A nanobody against a YbaB/EbfC family protein

The starting design is a 126-residue nanobody that sits against the strands and neighboring helices of a YbaB/EbfC family nucleoid-associated protein from a Saprospiraceae bacterium. Every structure and binding outcome here comes from computation rather than experiment.

Target sequence: MFGNFEEQQKEMEKKLKAITVHKASSENEINITMNASLEVENISIDLSKLDLTSSDQLEDLILVTMNEAIQQAQLAQAAESQKMLANMMPGGLGDLGKLFGQ

Starting nanobody: QVQLVESGGGLVQAGGSLRLSCAASGRTSSIYDRGWFRQAPGKEREIVGAISRSGRSTYYADSVRGRVTISRDYAQNTVYLQMNSLKPEDTAVYYCAAVVPRERYTKGDPDAYDYWGQGTQVTVSS

Here is the predicted structure of the unmutated complex.
């Protein structure tokens, strides 16, 4: 079963924080990194590629790039979580069904 | 290209402290995470820790957690590894490494790092 659940949850968090995803806007105006715990680790803005007469371009780039980064981080989180569950229960759904049936 | 140069290695007594430096030069705007790795004789290269480009996010391996601190000096484009309470098993060559952005990577995976320094020897005597 999940004997030392608190320690397993801490291990999951450590593994999720070790995974980094990166998204950039189409011309690399904005670069964002996040980890699989859905924390933003870095934002970089290349001002030389921006029209600085208004904020509209920058705001649009941030909105699109951030939403894409969040989506990629969520995918990485789901994939790693599934991997961790499979490792805890070799034999796949059969083992999981037995645990939940108890 | 990016060049990484480590310094600060040497011989230290068990229980002592040592501070390593990693200076970056060249196209440093192209790198994101900076990592510290180490390799002891006969062992695989392993992560010690990593720091984000902003310096605000850090990651540490369990084997060194609580004994090391990674920090960044923006003015000198330098990342530091402060090691305290050193043990003989910390004896290794320590490498600085840097990542160019890509869609997904794992901080502890050496294959994710695009630039490496030459390494600096740390020897901890009993």
């Amino acid at each position: 079963m999940f004997g030392n659940f608190e320690e397993q949850q801490k291990e999951m968090e450590k593994k999720l924080k070790a995974i980094t995803v990166h998204k950039a806007s189409s011309e690399n105006e904005i670069n964002i990194t996040m980890n699989a715990s859905l924390e933003v680790e870095n934002i970089s803005i290349d001002l030389s590629k921006l029209d600085l007469t208004s904020s509209d371009q920058l705001e649009d780039l941030i909105l699109v790039t951030m939403n894409e980064a969040i989506q990629q981080a969520q995918l990485a989180q789901a994939a790693e979580s599934q991997k961790m569950l499979a490792n805890m229960m070799p034999g796949g759904l059969g083992d999981l069904g037995k645990l939940f049936g108890q | 290209q990016v060049q990484l140069v480590e310094s600060g290695g040497g011989l230290v007594q068990a229980g002592g402290s040592l501070r390593l430096s990693c200076a970056a030069s060249g196209r440093t705007s192209s790198i994101y995470d900076r990592g510290w790795f180490r390799q002891a004789p006969g062992k695989e290269r392993e992560i010690v820790g990593a720091i984000s480009r902003s310096g605000r996010s850090t990651y540490y391996a369990d084997s060194v957690r609580g004994r090391v601190t990674i920090s960044r000096d923006y003015a000198q484009n330098t990342v530091y590894l402060q090691m305290n309470s050193l043990k003989p098993e910390d004896t290794a060559v320590y490498y600085c490494a840097a990542v160019v952005p890509r869609e997904r990577y794992t901080k502890g995976d050496p294959d994710a790092y695009d630039y490496w320094g030459q390494g600096t020897q740390v020897t901890v005597s009993s």

Numbering is sequential along each chain, not by an antibody scheme. The binder's CDR3 loop runs along the target's Lys17 to His22, making backbone hydrogen bonds, and its Lys107 forms a salt bridge with the target's Glu41. CDR1 and CDR2 cover the target's surface around Glu41 and Asn42. Each candidate adds a mutation to the baseline, the best design so far, and is compared with it.

We begin with Ser57 to Phe in CDR2, where the serine rests against the target's Glu41. Once this mutation is introduced, the nanobody becomes a tighter binder in the prediction. The ring keeps that contact and extends to the target's Glu39 and Val40, probably burying more nonpolar surface along this loop. Nearby, the binder's Ser54 replaces Ser52 in hydrogen bonding to the backbone of the target's Glu41. Phe57 joins the baseline.

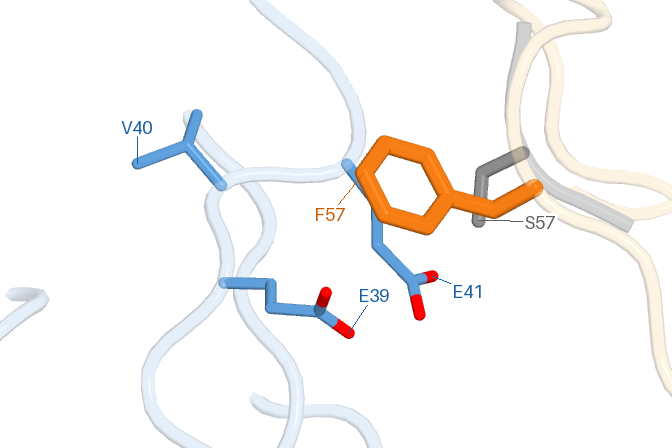
Ser57 to Phe beside the target's Glu39, Val40 and Glu41, with the old side chain gray, the new one orange and target residues blue. The close-ups each come from a single predicted structure, whose polar contacts are dashed; only those that persist from model to model count as bonds in the text.

The next candidate changes Phe57 to Gln, replacing the ring that lies across the target's Glu39 to Glu41. When you put glutamine here, predicted affinity falls. Only Glu41 of that stretch remains in contact, suggesting that a flexible polar chain covers the loop less well.

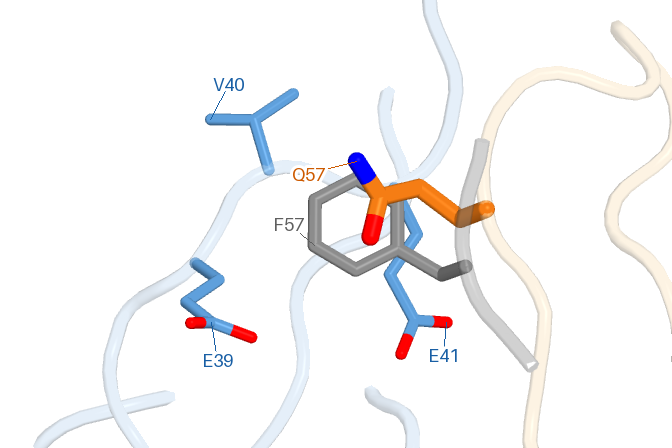
Phe57 to Gln with the target's Glu39, Val40 and Glu41.

Phe57 to Trp offers a larger ring to the same patch. This variant is expected to associate less readily than the baseline. Tryptophan also touches only the target's Glu41, and the hydrogen bond from the binder's Ser54 to that residue disappears. Shape seems to matter as well as aromatic character, and Phe57 stays.

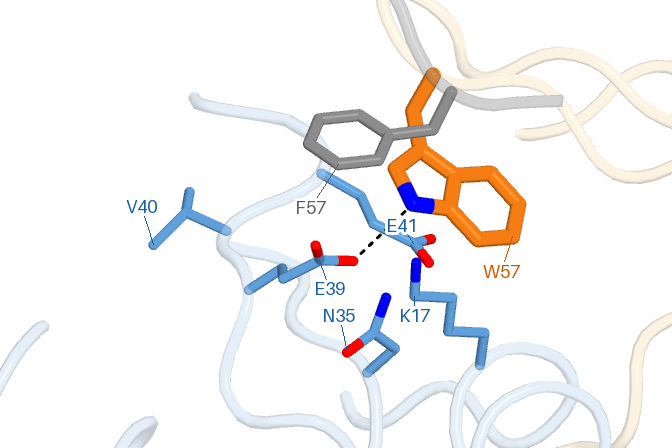
Phe57 to Trp with the target's Lys17, Asn35 and Glu39 to Glu41.

In CDR3, Arg102 to Pro replaces a residue that only grazes the target's His22. The modelled interaction benefits. Proline is just as peripheral, so contacts do not explain the gain, though its ring may stiffen the loop in a useful shape. Pro102 is carried forward.

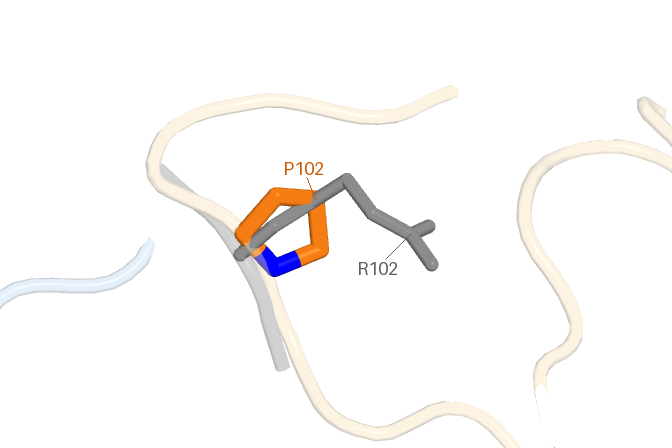
Arg102 to Pro, with no target residue near enough to be drawn.

Next door, Pro101 to Thr changes a residue that leans on the target's His22. With threonine engineered in, the target is predicted to find the binder a far looser partner. Threonine makes no lasting contact. The binder's Tyr32 and Pro102 now meet His22, but its Glu103 loses the backbone hydrogen bond to that histidine. Pro101, which is retained, probably helps align the loop.

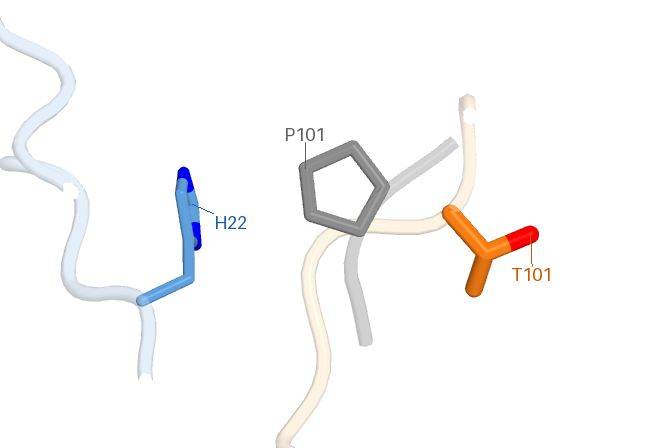
Pro101 to Thr beside the target's His22.

Asp33 to Glu lengthens a CDR1 side chain that lies near the like charge of the target's Glu41. The computed complex is much weaker, with no reliable placement of the binder. The longer chain may bring the negative charges closer or crowd the site. The baseline keeps Asp33.

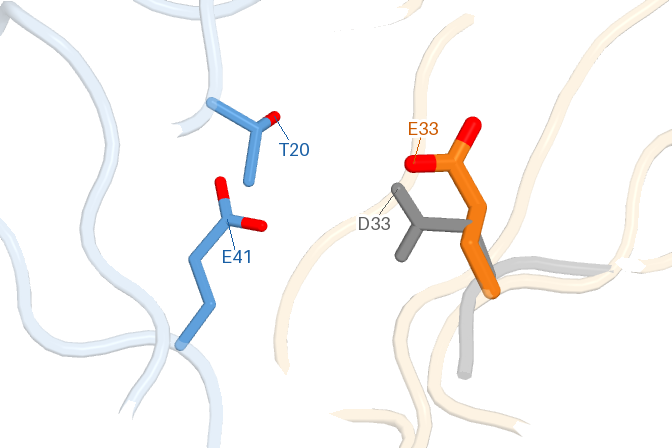
Asp33 to Glu, laid onto the earlier design's pose, with the target's Thr20 and Glu41.

Tyr105 to Gln alters a CDR3 residue that lies against the target's Thr20 and shares a backbone hydrogen bond with it. The nanobody becomes a far weaker binder in the model, and its position is uncertain. Glutamine could make the same backbone bond, so the loss likely reflects the missing ring. Tyr105 remains.

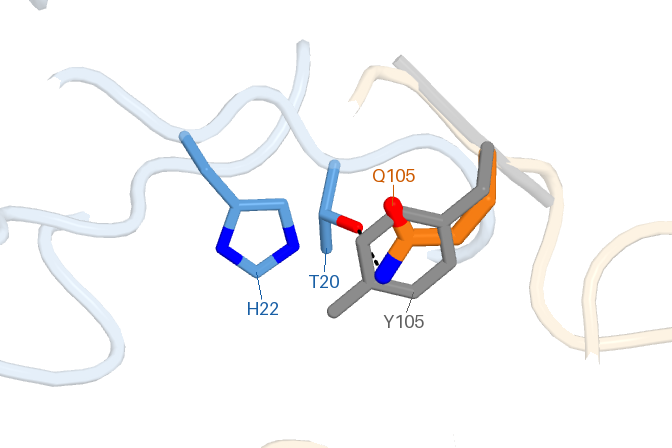
Tyr105 to Gln with the target's Thr20 and His22.

Tyr32 to Arg replaces a CDR1 ring that in the baseline rests on the target's Thr33 and Asn42. Predicted affinity falls sharply. Arginine merely brushes those residues and the target's Asn31 and Ser44. This uncharged surface seems to suit a flat ring better than a mobile charge, and Tyr32 is kept.

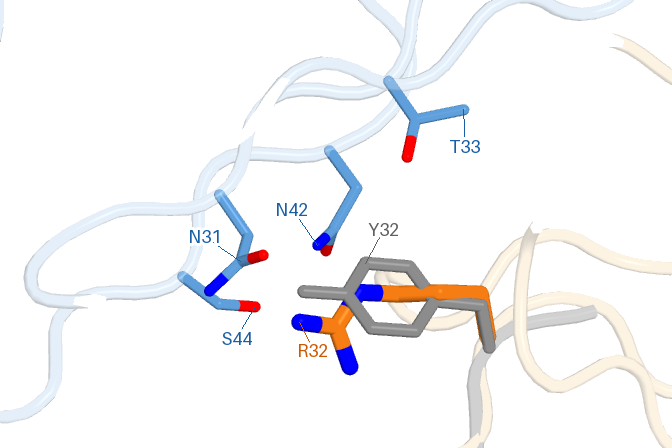
Tyr32 to Arg with the target's Asn31, Thr33, Asn42 and Ser44.

Phe57 to Arg puts a positive charge where the ring covers the target's Glu39, Val40 and Glu41. The variant is expected to associate less readily than the baseline. Arginine forms a salt bridge with Glu39 and still touches Glu41, but like glutamine and tryptophan it misses Val40. The charge pair apparently cannot repay the lost fit, so Phe57 stays.

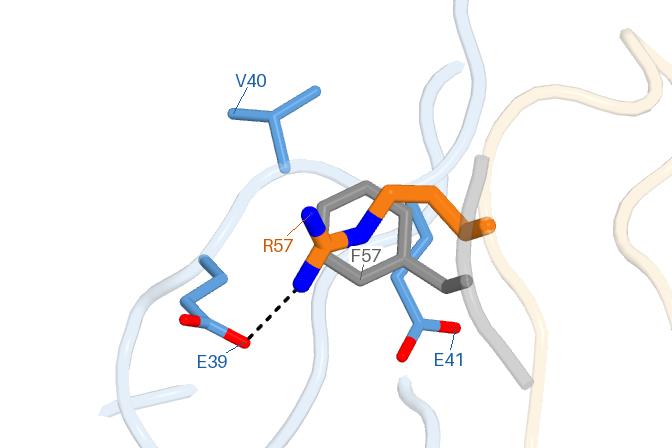
Phe57 to Arg with the target's Glu39, Val40 and Glu41.

Thr106 to Ser removes a methyl group from a CDR3 residue touching the target's Ala18. The modelled interaction is essentially unaffected. Serine only skims the target's Ala18 and Ile19, which suggests that threonine's packing contributes little. The baseline is unchanged.

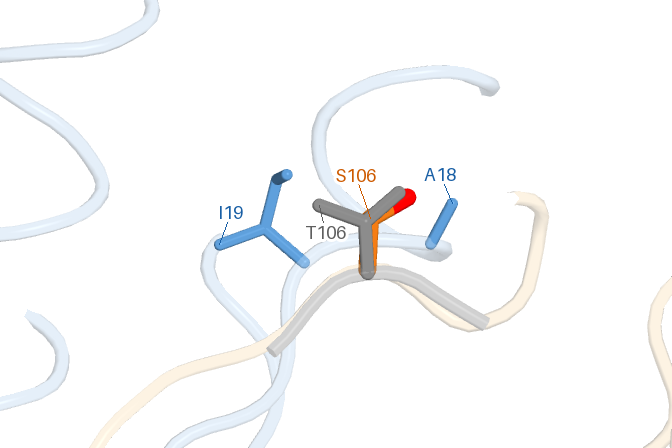
Thr106 to Ser with the target's Ala18 and Ile19.

Arg104 to Tyr changes a CDR3 side chain lying against the target's Ile19 and Ala76. The target is predicted to find this an about equal partner. Tyrosine touches the same nonpolar residues, so arginine's charge appears dispensable. Arg104 stays in the baseline.

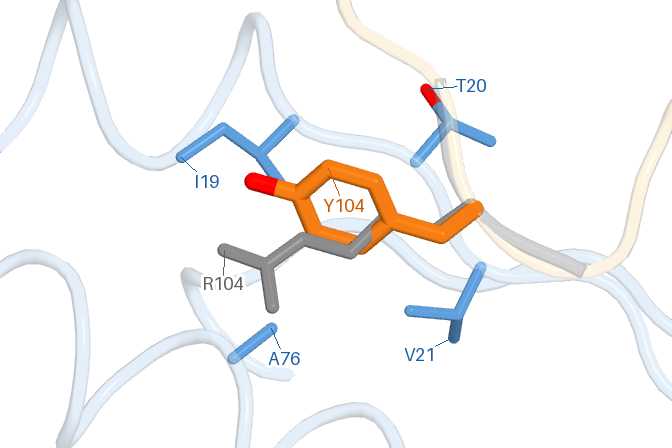
Arg104 to Tyr with the target's Ile19, Thr20, Val21 and Ala76.

Thr106 to Asp places a negative charge at the position resting on the target's Ala18. When it is introduced, the computed complex is tighter. Aspartate forms a salt bridge with the target's Lys15 and packs against its Ile19, while the binder's Arg53 gains a hydrogen bond to the target's Ser44. The charge pair, which neither threonine nor serine can make, is the likely reason. Asp106 joins the baseline.

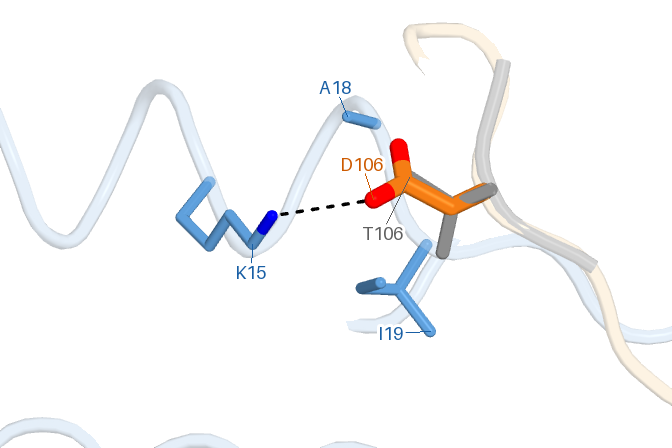
Thr106 to Asp with the target's Lys15, Ala18 and Ile19.

Tyr105 to Lys exchanges the ring on the target's Thr20 for a long, charged chain. The nanobody becomes a much weaker binder in the prediction, and no dependable bound arrangement emerges. As with glutamine, a flexible polar chain seems unable to stand in for the ring, so the tyrosine is retained.

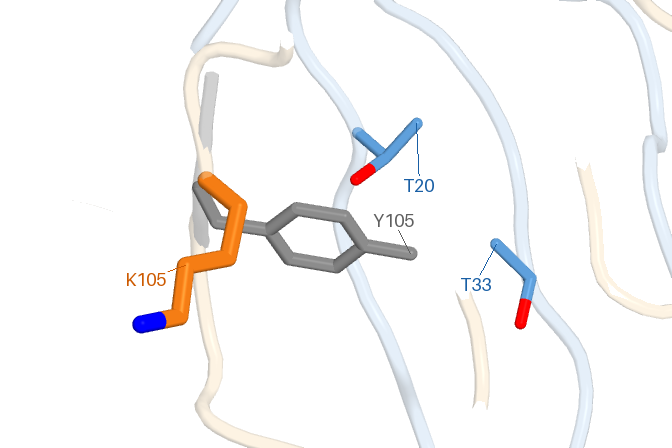
Tyr105 to Lys with the target's Thr20 and Thr33.

Asp106 to Met puts a neutral side chain where aspartate meets the target's Lys15 and Ile19. Predicted affinity falls. Methionine keeps the Ile19 contact but has no salt bridge, supporting the inference that charge is what helps here. Asp106 stays.

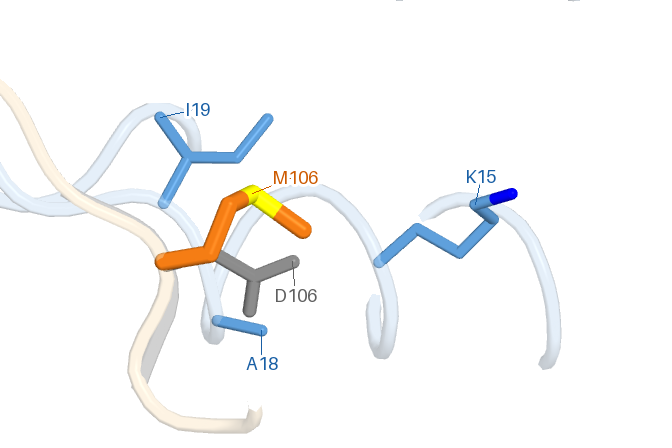
Asp106 to Met with the target's Lys15, Ala18 and Ile19.

Ser52 to Arg enlarges a CDR2 residue that now only lightly touches the target's Glu41. This variant is expected to associate far less readily, and the model cannot place it with confidence. Although the charges are complementary, there may be no room for arginine near an acid already paired with the binder's Lys107. Ser52 is kept.

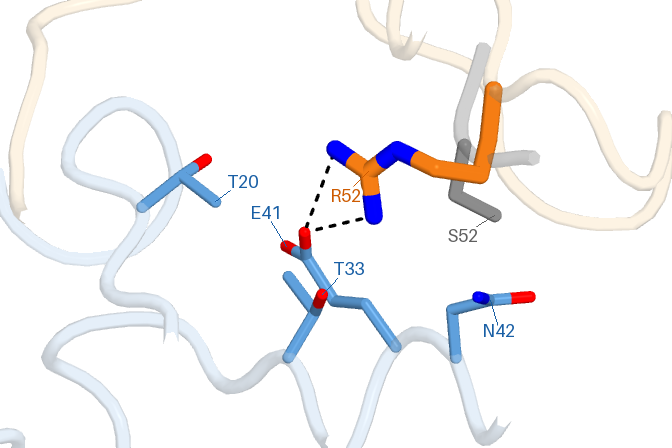
Ser52 to Arg with the target's Thr20, Thr33, Glu41 and Asn42.

Arg104 to Val shortens the side chain that reaches the target's Ile19 and Ala76. The modelled interaction is about the same. Valine touches the target's Gln72 instead, and the binder's Tyr32 loses contact with the target's Asn42. Taken with the tyrosine variant, this suggests a tolerant position. The baseline keeps arginine.

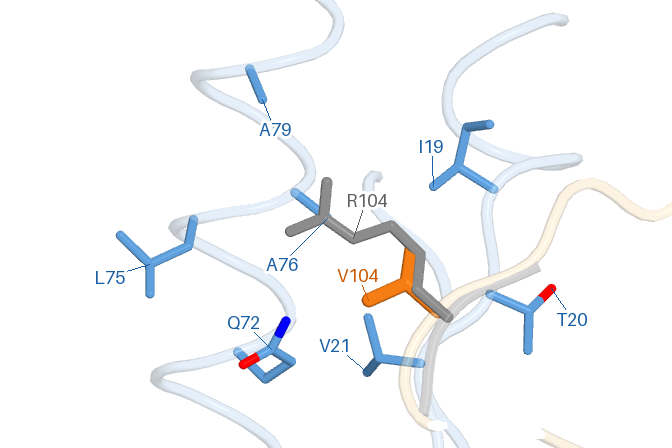
Arg104 to Val with nearby target residues including Ile19, Gln72 and Ala76.

Tyr59 to Leu replaces a CDR2 ring resting on the target's Lys14 and Ala18. The target is predicted to find this a roughly unchanged partner. Leucine keeps Ala18 but not Lys14, and the binder's Tyr32 again leaves the target's Asn42. Those contacts appear to add little, and the mutation is not adopted.

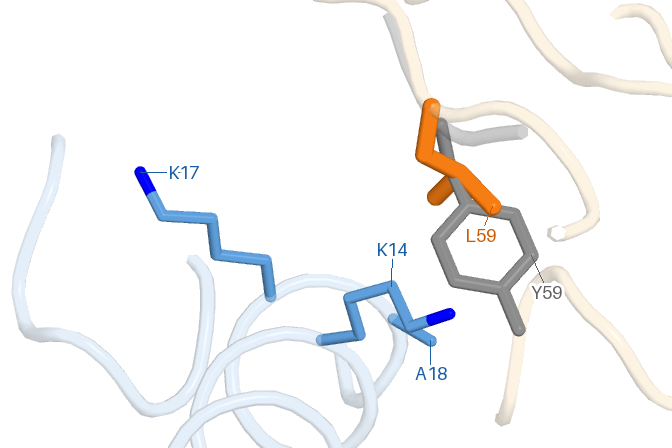
Tyr59 to Leu with the target's Lys14, Lys17 and Ala18.

The best design overall combines Ser57 to Phe, Arg102 to Pro and Thr106 to Asp. It is predicted to bind far better than the starting nanobody, with a confidently modelled interface.

Final nanobody: QVQLVESGGGLVQAGGSLRLSCAASGRTSSIYDRGWFRQAPGKEREIVGAISRSGRFTYYADSVRGRVTISRDYAQNTVYLQMNSLKPEDTAVYYCAAVVPPERYDKGDPDAYDYWGQGTQVTVSS

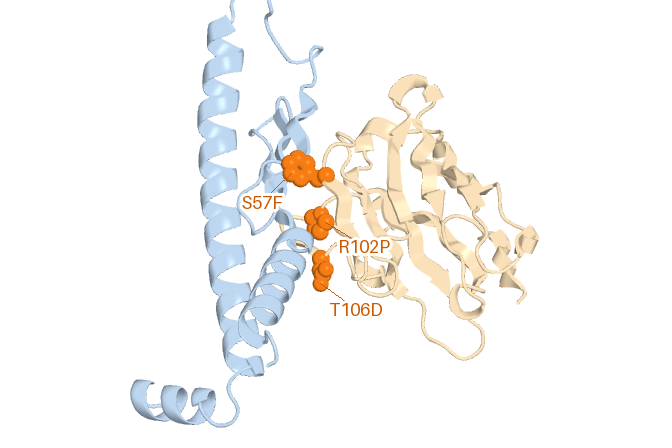
The whole final complex, with the target pale blue, the binder pale orange and the side chains that differ from the start as orange spheres.

For this target, the predictions favor a CDR3 that pairs its backbone with the stretch from the target's Ala18 to His22. Within that loop they favor proline at 101 and 102, tyrosine at 105 against the target's Thr20, and aspartate at 106 facing the target's Lys15. The binder's Lys107 bridges to the target's Glu41 in both the starting and final designs, but its contribution is untested. Outside CDR3, they favor tyrosine at 32 on the target's strands and phenylalanine at 57 across the target's Glu39 to Glu41. Binder position 104 accepts arginine, tyrosine or valine, and 59 accepts tyrosine or leucine.

The predictions argue against trading the binder's rings at 32, 57 and 105 for flexible polar chains, enlarging Phe57, giving up Pro101, or lengthening Asp33 and Ser52 near the target's Glu41. An acidic patch on the target is not reason enough to add arginine, because the side chain must also fit the surface.